# An antibody Fv against a NADAR domain-containing protein

The binder covers a patch of a NADAR domain-containing protein where several loops lie beside short strands and helices. The surface mixes aromatic rings and prolines with polar and charged side chains. All structures here are computer models of target and binder together, and every outcome is a prediction drawn from them, not a measurement.

Target sequence: MEKFTFFYRSQSPFSQWYPSVFIVDGVEFNCAEQYMMFKKAQLFGDEEAASKIMQAPTPREQKARGRSVRGFDQALWEANCRQFVYDGNYAKFTQNPNLLKHLLKTKGTTLVEASPTDTIWGVGLAETDARIRYRKSWRGTNWLGEILTRLREDAQQKEEQPS

Starting binder: VH: QVQLVQSGAEVKKPGSSVKVSCKASGGSLSRYYFSWVRQAPGQGLEWMGGIFLILDITNYAQKFQGRVTITADESTSTAYMELSSLRSEDTAVYYCARREVFGKKFGFDYWGRGTLVTVSS VL: DIQMTQSPSTLSASVGDRVTITCRASEGAVILLAWYQQKPGKAPKLLIYKASNLQSGVPSRFSGSRSGTEFTLTISSLQPDDFATYYCQQSNFESQTFGGGTKVEIK

Predicted complex (target, then binder):
Amino acid sequence: MEKFTFFYRSQSPFSQWYPSVFIVDGVEFNCAEQYMMFKKAQLFGDEEAASKIMQAPTPREQKARGRSVRGFDQALWEANCRQFVYDGNYAKFTQNPNLLKHLLKTKGTTLVEASPTDTIWGVGLAETDARIRYRKSWRGTNWLGEILTRLREDAQQKEEQPS
Amino acid sequence: QVQLVQSGAEVKKPGSSVKVSCKASGGSLSRYYFSWVRQAPGQGLEWMGGIFLILDITNYAQKFQGRVTITADESTSTAYMELSSLRSEDTAVYYCARREVFGKKFGFDYWGRGTLVTVSS
Amino acid sequence: DIQMTQSPSTLSASVGDRVTITCRASEGAVILLAWYQQKPGKAPKLLIYKASNLQSGVPSRFSGSRSGTEFTLTISSLQPDDFATYYCQQSNFESQTFGGGTKVEIK
């Protein structure tokens, strides 16, 4: 029987908005949202948006500036965004041991973003909705939860088979 | 210019509780992480917990979990720390301090002057 | 919570001496380490953030460095104003753990 670990909103360590400092290719980020929005701006060649995202201190401001990225193409974004989210979270969790501990403690479960409104990154259901306990009843694809579950398994393999 | 103004000294009996306030003047309460740090006479600094209103986050040091409650009132720009079941070893100066969360600087750059709490029978 | 082991607990030194204080974290790489100076009867003052960045208004004789889980505060030439107690402090956002302190006394 599949077991779930539910998370929602920025107070969860699994949220893209949770405060976390990490470095990718010499660039410092203050949360996973900032990385995702920065990579979005780079994907579409919008250097002004990339700069404004790095100057925006809060995830809300970073997301807002990511929404105004010029040259946006939905298909190209969808082809790349899950890899960007994986890469940002990989750096976030591997560079912050307390966060990695939170992730590893979810062993044996599938992580699920219990967002009542997000049907892409979450499941479109609140944690209090009984339907959330059954994958077939989900109203979203849970891309963030699936990425974090995959990342946990990748991190577990590295700890068991260091090379 | 930001100032953290704390409530005055208190004398308490063992078993009671104390609530210390910290008012942030000249700045927003919600954009900063506010912590409570205590120092017993002749001892080092001890973090008790903190609050970050923008993300609705409250953290407590493991030692104080269950005895400390940290709250804030954004309309008055005031943070509070309440410590219950007081003992004589809780006699200390209690500081509030703030730091940025999402900025480039990650240290407590503003501190209150401290509130002496004395627990004696 | 991450444990911070700070040494020495007390250090006697003369004006002009090079002073080194160390903190060791119980867990892996900690990026958010700060150093504070505290004088009797006063609140701590931030000196160094993110292990090696000097806070605005702090004299350049103060510096911080890191090697693995070990962090070092150095005062290159001790001045009369530097006799104080020094604390390291880590942050992983969830906790803000202080070291035990180092009292720097006049020799």
């Amino acid at each position: 029987m599949e077991k779930f670990t539910f998370f929602y909103r920025s107070q969860s360590p699994f949220s893209q908005w949770y405060p976390s400092v990490f470095i990718v290719d010499g660039v410092e980020f203050n949360c996973a949202e900032q990385y995702m929005m920065f990579k979005k701006a780079q994907l579409f060649g919008d250097e002004e948006a990339a700069s404004k995202i790095m100057q925006a201190p809060t995830p809300r401001e970073q997301k807002a500036r990511g929404r105004s990225v010029r040259g946006f193409d939905q298909a190209l974004w969808e082809a790349n965004c899950r890899q960007f989210v994986y890469d940002g979270n990989y750096a976030k969790f591997t560079q912050n041991p307390n966060l990695l501990k939170h992730l590893l403690k979810t062993k044996g479960t599938t992580l699920v973003e219990a967002s009542p409104t997000d049907t892409i990154w979450g499941v479109g259901l609140a944690e209090t909705d009984a339907r959330i306990r059954y994958r077939k009843s989900w109203r979203g694809t849970n891309w963030l939860g699936e990425i974090l579950t995959r990342l946990r398994e990748d991190a577990q393999q590295k700890e068991e088979q260091p090379s | 210019q930001v100032q953290l103004v704390q409530s005055g000294a208190e004398v308490k009996k063992p078993g009671s509780s104390v609530k210390v306030s910290c008012k942030a003047s000249g700045g927003s309460l919600s954009r900063y992480y506010f912590s409570w740090v205590r120092q017993a006479p002749g001892q080092g600094l001890e973090w008790m917990g903190g609050i970050f209103l923008i993300l609705d986050i409250t953290n407590y040091a493991q030692k104080f979990q269950g005895r400390v409650t940290i709250t804030a009132d954004e309309s008055t720009s005031t943070a509070y720390m309440e410590l219950s079941s007081l003992r004589s070893e809780d006699t200390a100066v209690y500081y509030c301090a703030r730091r940025e969360v999402f900025g480039k600087k990650f240290g407590f750059d503003y501190w209150g002057r401290g509130t002496l709490v004395t627990v004696s029978s | 919570d991450i444990q911070m082991t700070q040494s020495p607990s007390t250090l006697s030194a003369s004006v002009g001496d090079r002073v080194t204080i160390t903190c060791r974290a119980s867990e892996g790489a900690v990026i958010l380490l700060a150093w504070y100076q505290q004088k009797p009867g006063k609140a701590p003052k931030l000196l160094i953030y993110k292990a090696s960045n000097l806070q605005s208004g702090v004299p350049s004789r103060f510096s911080g460095s890191r090697s693995g889980t070990e962090f070092t505060l150095t005062i290159s030439s001790l001045q009369p104003d530097d006799f104080a107690t020094y604390y390291c402090q880590q942050s992983n956002f969830e906790s803000q753990t202080f070291g035990g302190g180092t009292k720097v006394e006049i020799k």

Binder residues are marked HC (heavy chain) or LC (light chain), and unmarked residues belong to the target. Numbering runs sequentially along each chain and follows no antibody scheme. Each mutant is made from, and compared with, the best design so far.

## Around Pro19 and the edges of the site

Problem: HC Val101 rests against target Pro19. True or false: changing HC valine 101 to leucine has very little effect on predicted binding.

Solution: False; predicted binding deteriorates, and the starting design stays. Leucine still meets Pro19. HC Leu55 leaves that proline and gains a backbone hydrogen bond to Ser10, while HC Ile57 moves onto Pro19. The longer side chain may be crowding its neighbours.

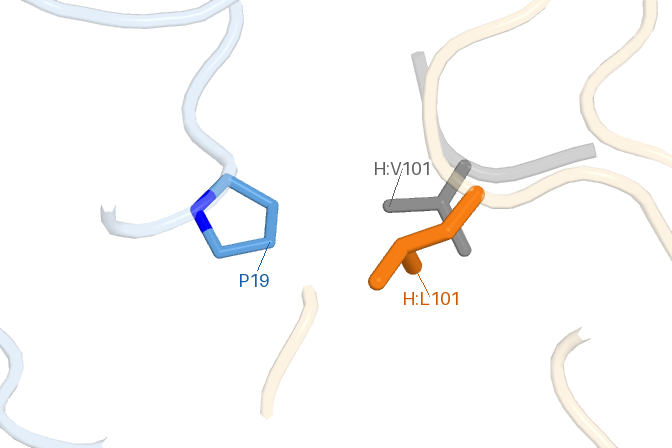
HC valine 101 to leucine beside Pro19, with the old side chain gray, the new one orange and the target blue. Throughout, dashed lines are the polar contacts of just the one model drawn; the text goes by what most predictions agree on, which may be fewer bonds.

Problem: A mutant combines HC serine 28 to threonine with LC isoleucine 31 to leucine. HC Ser28 has no lasting target contact, and LC Ile31 grazes Val21. Is my colleague right to expect poorer binding?

Solution: No, predicted binding is comparable, and neither substitution is kept. Neither new residue holds a contact, so these conservative swaps probably leave the interface much as it was.

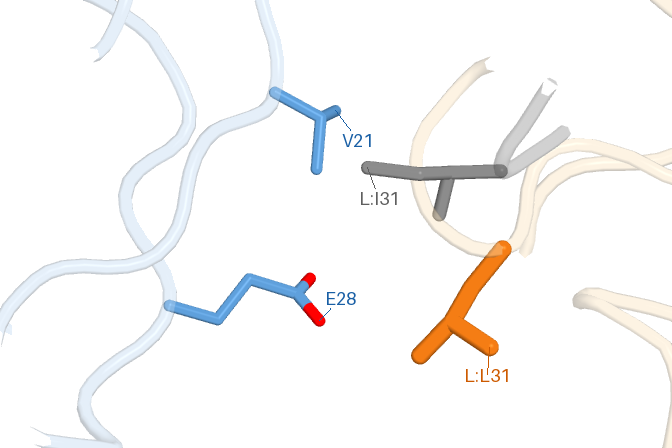
LC isoleucine 31 to leucine, with target Val21 and Glu28.

Problem: HC Phe102 lies against Pro19, Asn30, Pro57, Thr58 and Pro59, and its backbone hydrogen-bonds to Asn30. LC Ile31 grazes Val21, LC Lys50 forms a salt bridge with Glu28, and LC Glu94 hydrogen-bonds to Asn98 and His102. Classify predicted binding as increased, decreased or unchanged after HC phenylalanine 102 to isoleucine, LC isoleucine 31 to glutamate, LC lysine 50 to histidine and LC glutamate 94 to histidine.

Solution: Greatly decreased, with no reliable pose, so the mutant is dropped. Prolines pack well against aromatic rings, making the lost phenylalanine a suspect. The lost salt bridge is another, and this mutant cannot separate the causes.

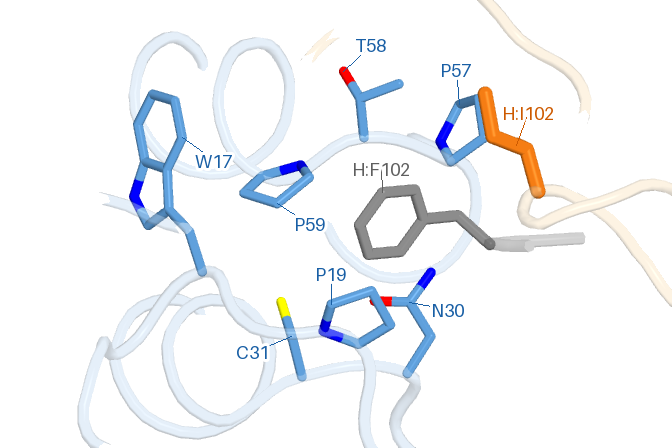
HC phenylalanine 102 to isoleucine, laid onto the earlier pose among target Pro19, Asn30, Pro57 and Pro59.

Problem: True or false: changing HC valine 101 to threonine, at the contact with Pro19, barely alters predicted binding.

Solution: False; predicted binding deteriorates, and valine stays. Threonine still touches Pro19, HC Leu55 adds Trp17 and a backbone hydrogen bond to Ser10, and HC Ile57 reaches Pro19. Threonine has valine's shape, so its hydroxyl may be unwelcome against the nonpolar ring. With the leucine result, this suggests that both size and polarity matter.

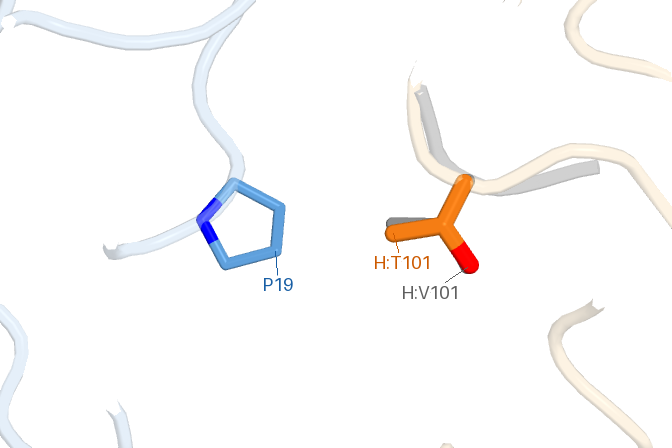
HC valine 101 to threonine beside target Pro19.

Problem: HC Arg31 brushes Pro57, Thr58 and Glu61, and HC Ile57 sits on Gln11 and Tyr18. LC Leu32 covers Val21, and LC Glu94 bonds to Asn98 and His102. My colleague expects weaker binding from combining HC arginine 31 to leucine, HC isoleucine 57 to tyrosine, LC leucine 32 to threonine and LC glutamate 94 to leucine. Do you agree?

Solution: Your colleague matches the prediction, which is far worse, and nothing is kept. The model finds no dependable pose. Disturbing packing and hydrogen bonds across both chains may be too much, but no single substitution can be blamed.

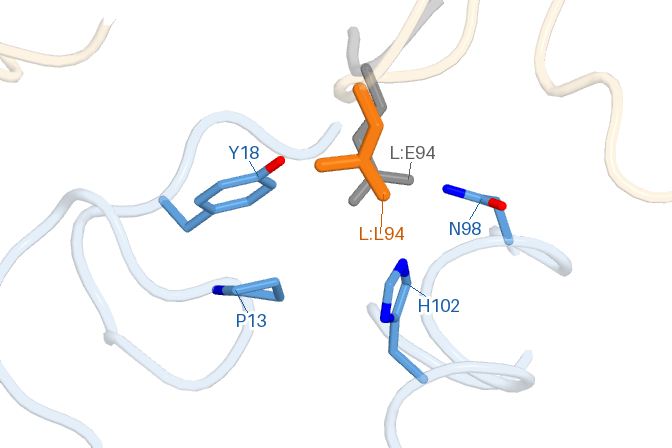
LC glutamate 94 to leucine, with target Tyr18, Asn98 and His102.

Problem: HC Phe102 sits among Pro19, Asn30 and the Pro57 to Pro59 stretch, and LC Lys50 pairs with Glu28. Does HC phenylalanine 102 to leucine with LC lysine 50 to isoleucine increase, decrease or preserve predicted binding?

Solution: It decreases sharply, the pose becomes uncertain, and the starting design remains. Leucine lacks a flat ring and isoleucine lacks a charge. Either loss could be responsible.

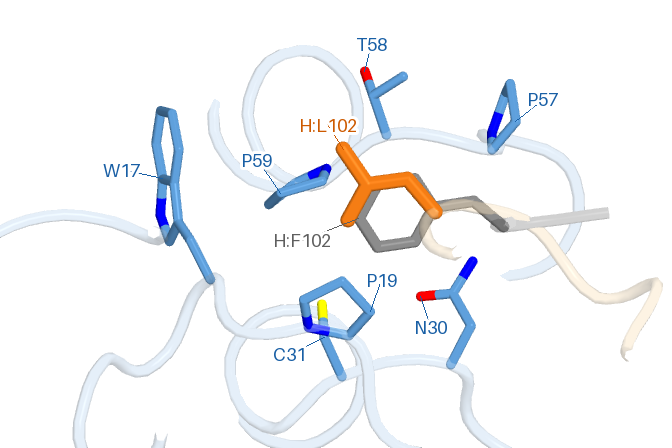
HC phenylalanine 102 to leucine among target Pro19, Asn30, Pro57 and Pro59.

## The Asn98 region and the surrounding loops

Problem: HC Leu55 touches Ser10 and Pro19, and LC Ile31 grazes Val21. LC Asn92 lies against Asn98 with a backbone hydrogen bond, while LC Ser95 has no stable contact. True or false: predicted binding changes little with HC leucine 55 to histidine, LC isoleucine 31 to leucine, LC asparagine 92 to glutamate and LC serine 95 to glycine.

Solution: False; predicted binding improves, and all four are carried forward. HC His55 packs against Ser10, Trp17 and Pro59, and LC Leu31 now reaches Phe22 and Ile23. LC Glu92 meets Asn96 and Asn98 and hydrogen-bonds to the backbone of Asn98 and Leu99, where a helix start plausibly welcomes a negative charge. The backbone of LC Gly95 bonds to Asn98 as LC Glu94 loses its bond there.

Elsewhere, HC Asn59 bonds to Tyr18, HC Ile57 reaches Pro19 and LC Ile2 meets Pro97. The credit belongs to the group, especially as LC Leu31 brought no gain earlier.

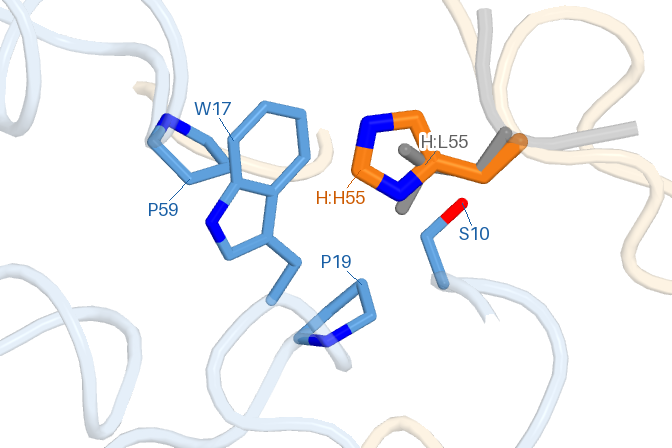
HC leucine 55 to histidine, with target Ser10, Trp17, Pro19 and Pro59.

Problem: LC Leu31 covers Phe22 and Ile23, and LC Gln90 only skims Asn98. My colleague expects LC leucine 31 to serine with LC glutamine 90 to histidine to bind more poorly than the best design so far. What is your opinion?

Solution: The prediction supports your colleague, and both are discarded. LC Ser31 merely brushes Gln95, and LC His90 still skims Asn98. LC Glu92 loses its bond to Leu99, HC His55 leaves Pro59, and LC Glu94 trades packing on His102 for Tyr18. Uncovering the hydrophobic strand is a plausible cost, though the histidine may contribute.

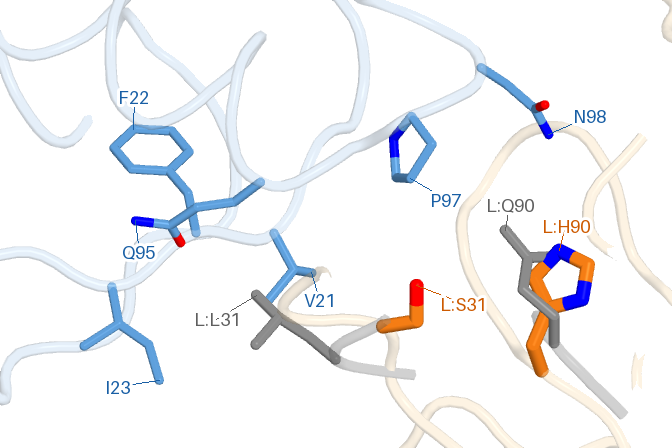
LC leucine 31 to serine and LC glutamine 90 to histidine, with target Phe22, Ile23, Gln95 and Asn98.

Problem: HC Phe102 contacts Pro19, Asn30, Pro57 and Pro59, and the LC Gly95 backbone bonds to Asn98. Classify the predicted effect on binding of HC phenylalanine 102 to leucine with LC glycine 95 to asparagine.

Solution: Greatly decreased, with no trustworthy pose, and neither is kept. Every mutant lacking the phenylalanine has fared badly, which implicates its ring without isolating it. Asparagine may also restrict a backbone shape that glycine allows.

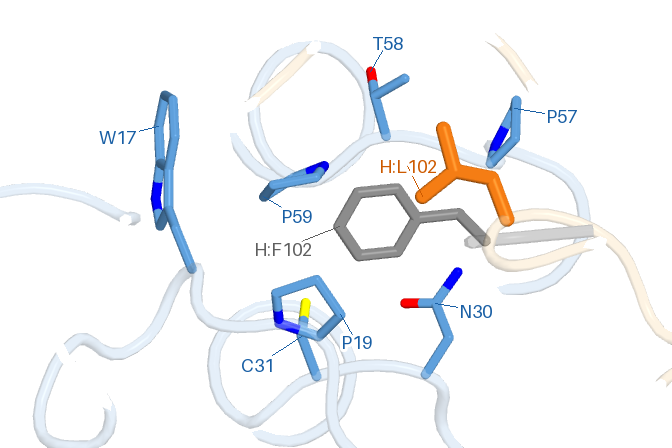
HC phenylalanine 102 to leucine, with target Trp17, Pro19, Asn30 and Pro59.

Problem: LC Glu27, which paired with Lys101 in the starting design, now just grazes Pro97. LC Gln90 skims Asn98. True or false: LC glutamate 27 to serine with LC glutamine 90 to aspartate leaves predicted binding nearly unchanged.

Solution: False; predicted binding deteriorates severely, no convincing pose emerges, and the mutant is dropped. Such faint contacts do not explain this. LC Gln90 may support its own loop, which would also fit the poorer result with histidine there.

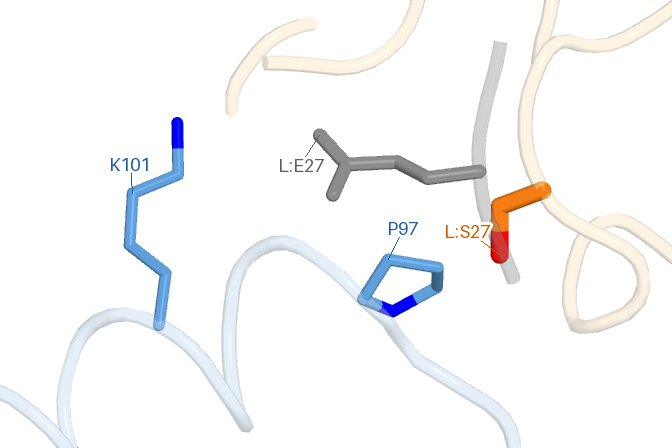
LC glutamate 27 to serine, with target Pro97 and Lys101.

Problem: HC Asp56 brushes Gln11, LC Glu27 grazes Pro97, and LC Ala29 lightly touches Gln95 and Pro97. LC Glu92 bonds to the backbone of Asn98 and Leu99. Is my colleague right to predict poorer binding for HC aspartate 56 to threonine, LC glutamate 27 to tryptophan, LC alanine 29 to glutamine and LC glutamate 92 to serine together?

Solution: Yes, predicted binding is much poorer, the pose is unresolved, and none is kept. Serine may be too short to reach the helix backbone, or the larger residues may crowd Pro97.

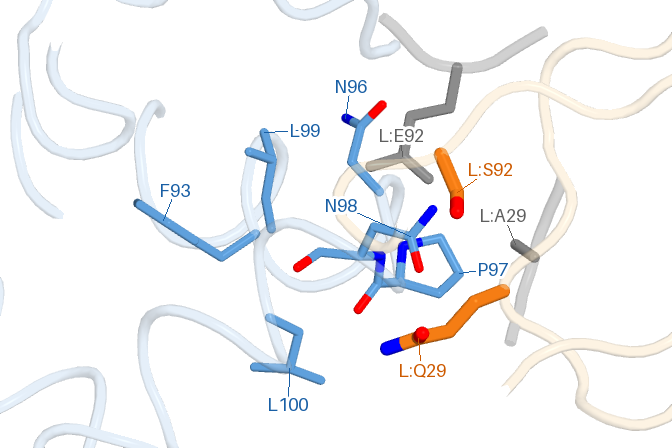
LC glutamate 92 to serine and LC alanine 29 to glutamine, laid onto the earlier pose near target Pro97, Asn98 and Leu99.

## Near Thr58, Tyr18 and His102

Problem: Neither HC Leu29 nor HC Ile54 keeps any contact with the target. Is predicted binding increased, decreased or unchanged by HC leucine 29 to phenylalanine with HC isoleucine 54 to glutamate?

Solution: Increased, and both join the best design so far. HC Phe29 stays off the target and HC Glu54 only grazes Thr58, while LC Glu92 loses its contacts with Asn98 and Leu99. The contacts do not account for the gain, which might come from better-shaped HC loops.

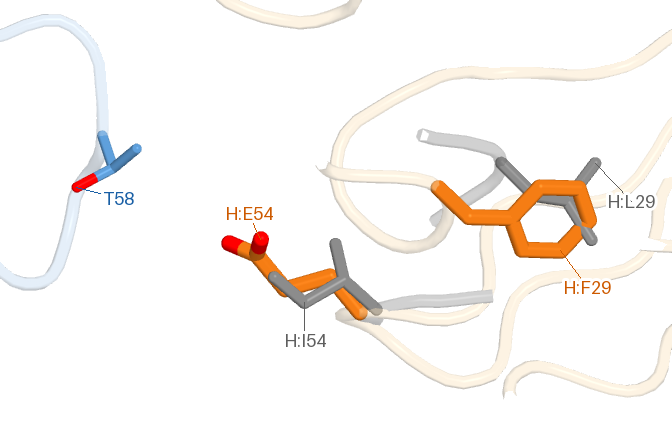
HC isoleucine 54 to glutamate and HC leucine 29 to phenylalanine, with target Thr58.

Problem: LC Glu94 now hydrogen-bonds to Tyr18 and His102, bonds to Asn98 through its backbone, and lies against Asn98, Leu99 and His102. True or false: LC glutamate 94 to aspartate changes predicted binding very little.

Solution: True, and glutamate stays. Aspartate keeps the bonds to Asn98 and His102 and packs against Tyr18. The extra reach of glutamate apparently adds little.

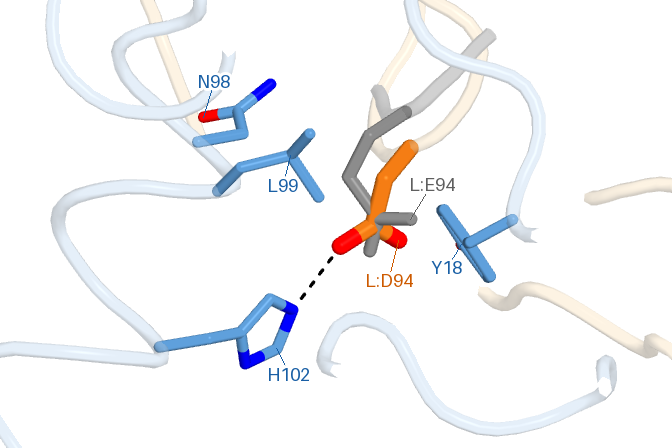
LC glutamate 94 to aspartate, with target Tyr18, Asn98, Leu99 and His102.

Problem: HC Glu54 grazes Thr58, and HC Val101 rests on Pro19. My colleague predicts weaker binding from HC glutamate 54 to aspartate with HC valine 101 to serine. Would you?

Solution: Yes; predicted binding falls steeply, no pose is well defined, and both are rejected. Small, polar serine probably covers Pro19 poorly, consistent with the threonine result, although the aspartate may share the blame.

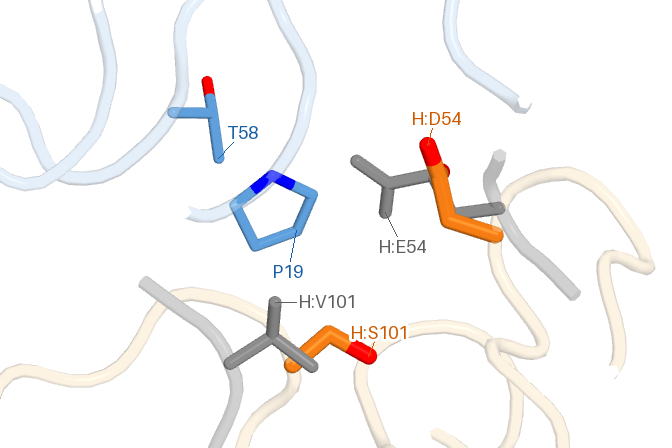
HC glutamate 54 to aspartate and HC valine 101 to serine, laid onto the earlier pose with target Pro19 and Thr58.

Problem: LC Glu94 bonds to Tyr18, Asn98 and His102 and touches Leu99. Classify the predicted effect on binding of LC glutamate 94 to serine.

Solution: Increased, and serine is kept. It gives up those hydrogen bonds and nestles against Tyr18 and Leu99, while LC Glu92 regains packing and hydrogen bonds at Asn98. Removing a nearby negative charge may let LC Glu92 settle, which would explain why aspartate offered no gain.

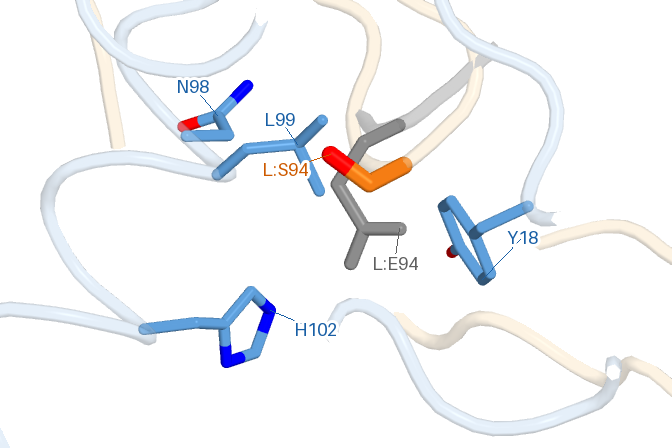
LC glutamate 94 to serine, with target Tyr18, Asn98, Leu99 and His102.

## What the target wants

This last mutant is the best overall, with a confidently modelled interface and far better predicted binding than the start. It carries HC Phe29, HC Glu54, HC His55, LC Leu31, LC Glu92, LC Ser94 and LC Gly95.

Final binder: VH: QVQLVQSGAEVKKPGSSVKVSCKASGGSFSRYYFSWVRQAPGQGLEWMGGIFLEHDITNYAQKFQGRVTITADESTSTAYMELSSLRSEDTAVYYCARREVFGKKFGFDYWGRGTLVTVSS VL: DIQMTQSPSTLSASVGDRVTITCRASEGAVLLLAWYQQKPGKAPKLLIYKASNLQSGVPSRFSGSRSGTEFTLTISSLQPDDFATYYCQQSEFSGQTFGGGTKVEIK

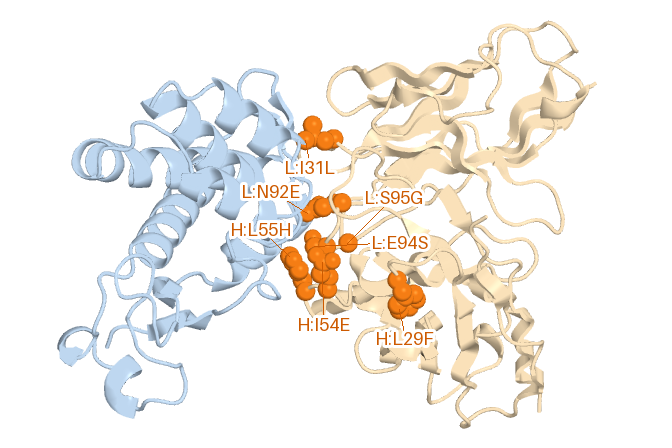
The final complex, with the target pale blue, the binder pale orange and side chains that differ from the start as orange spheres.

The predictions favor nonpolar cover over Tyr18 and Pro19, supplied by HC Phe52, HC Ile57, HC Val101 and LC Phe93. They favor an aromatic HC Phe102 between Pro19 and the Pro57 to Pro59 stretch, and HC His55 beside Trp17. The surface from Val21 to Ile23 suits hydrophobic partners, here HC Phe106, LC Leu31 and LC Leu32.

Around Asn98, the favored arrangement is an acidic LC Glu92 facing the helix backbone, a small uncharged LC Ser94 and a flexible LC Gly95. Salt bridges from LC Lys50 to Glu28 and from LC Glu27 to Lys101 complete the modelled interface.

Single substitutions argue against a longer or polar side chain at HC 101, and against an acid at LC 94 when LC Glu92 is present. Combined substitutions suggest, less firmly, avoiding the loss of the HC Phe102 ring, the LC Lys50 charge or LC Gln90.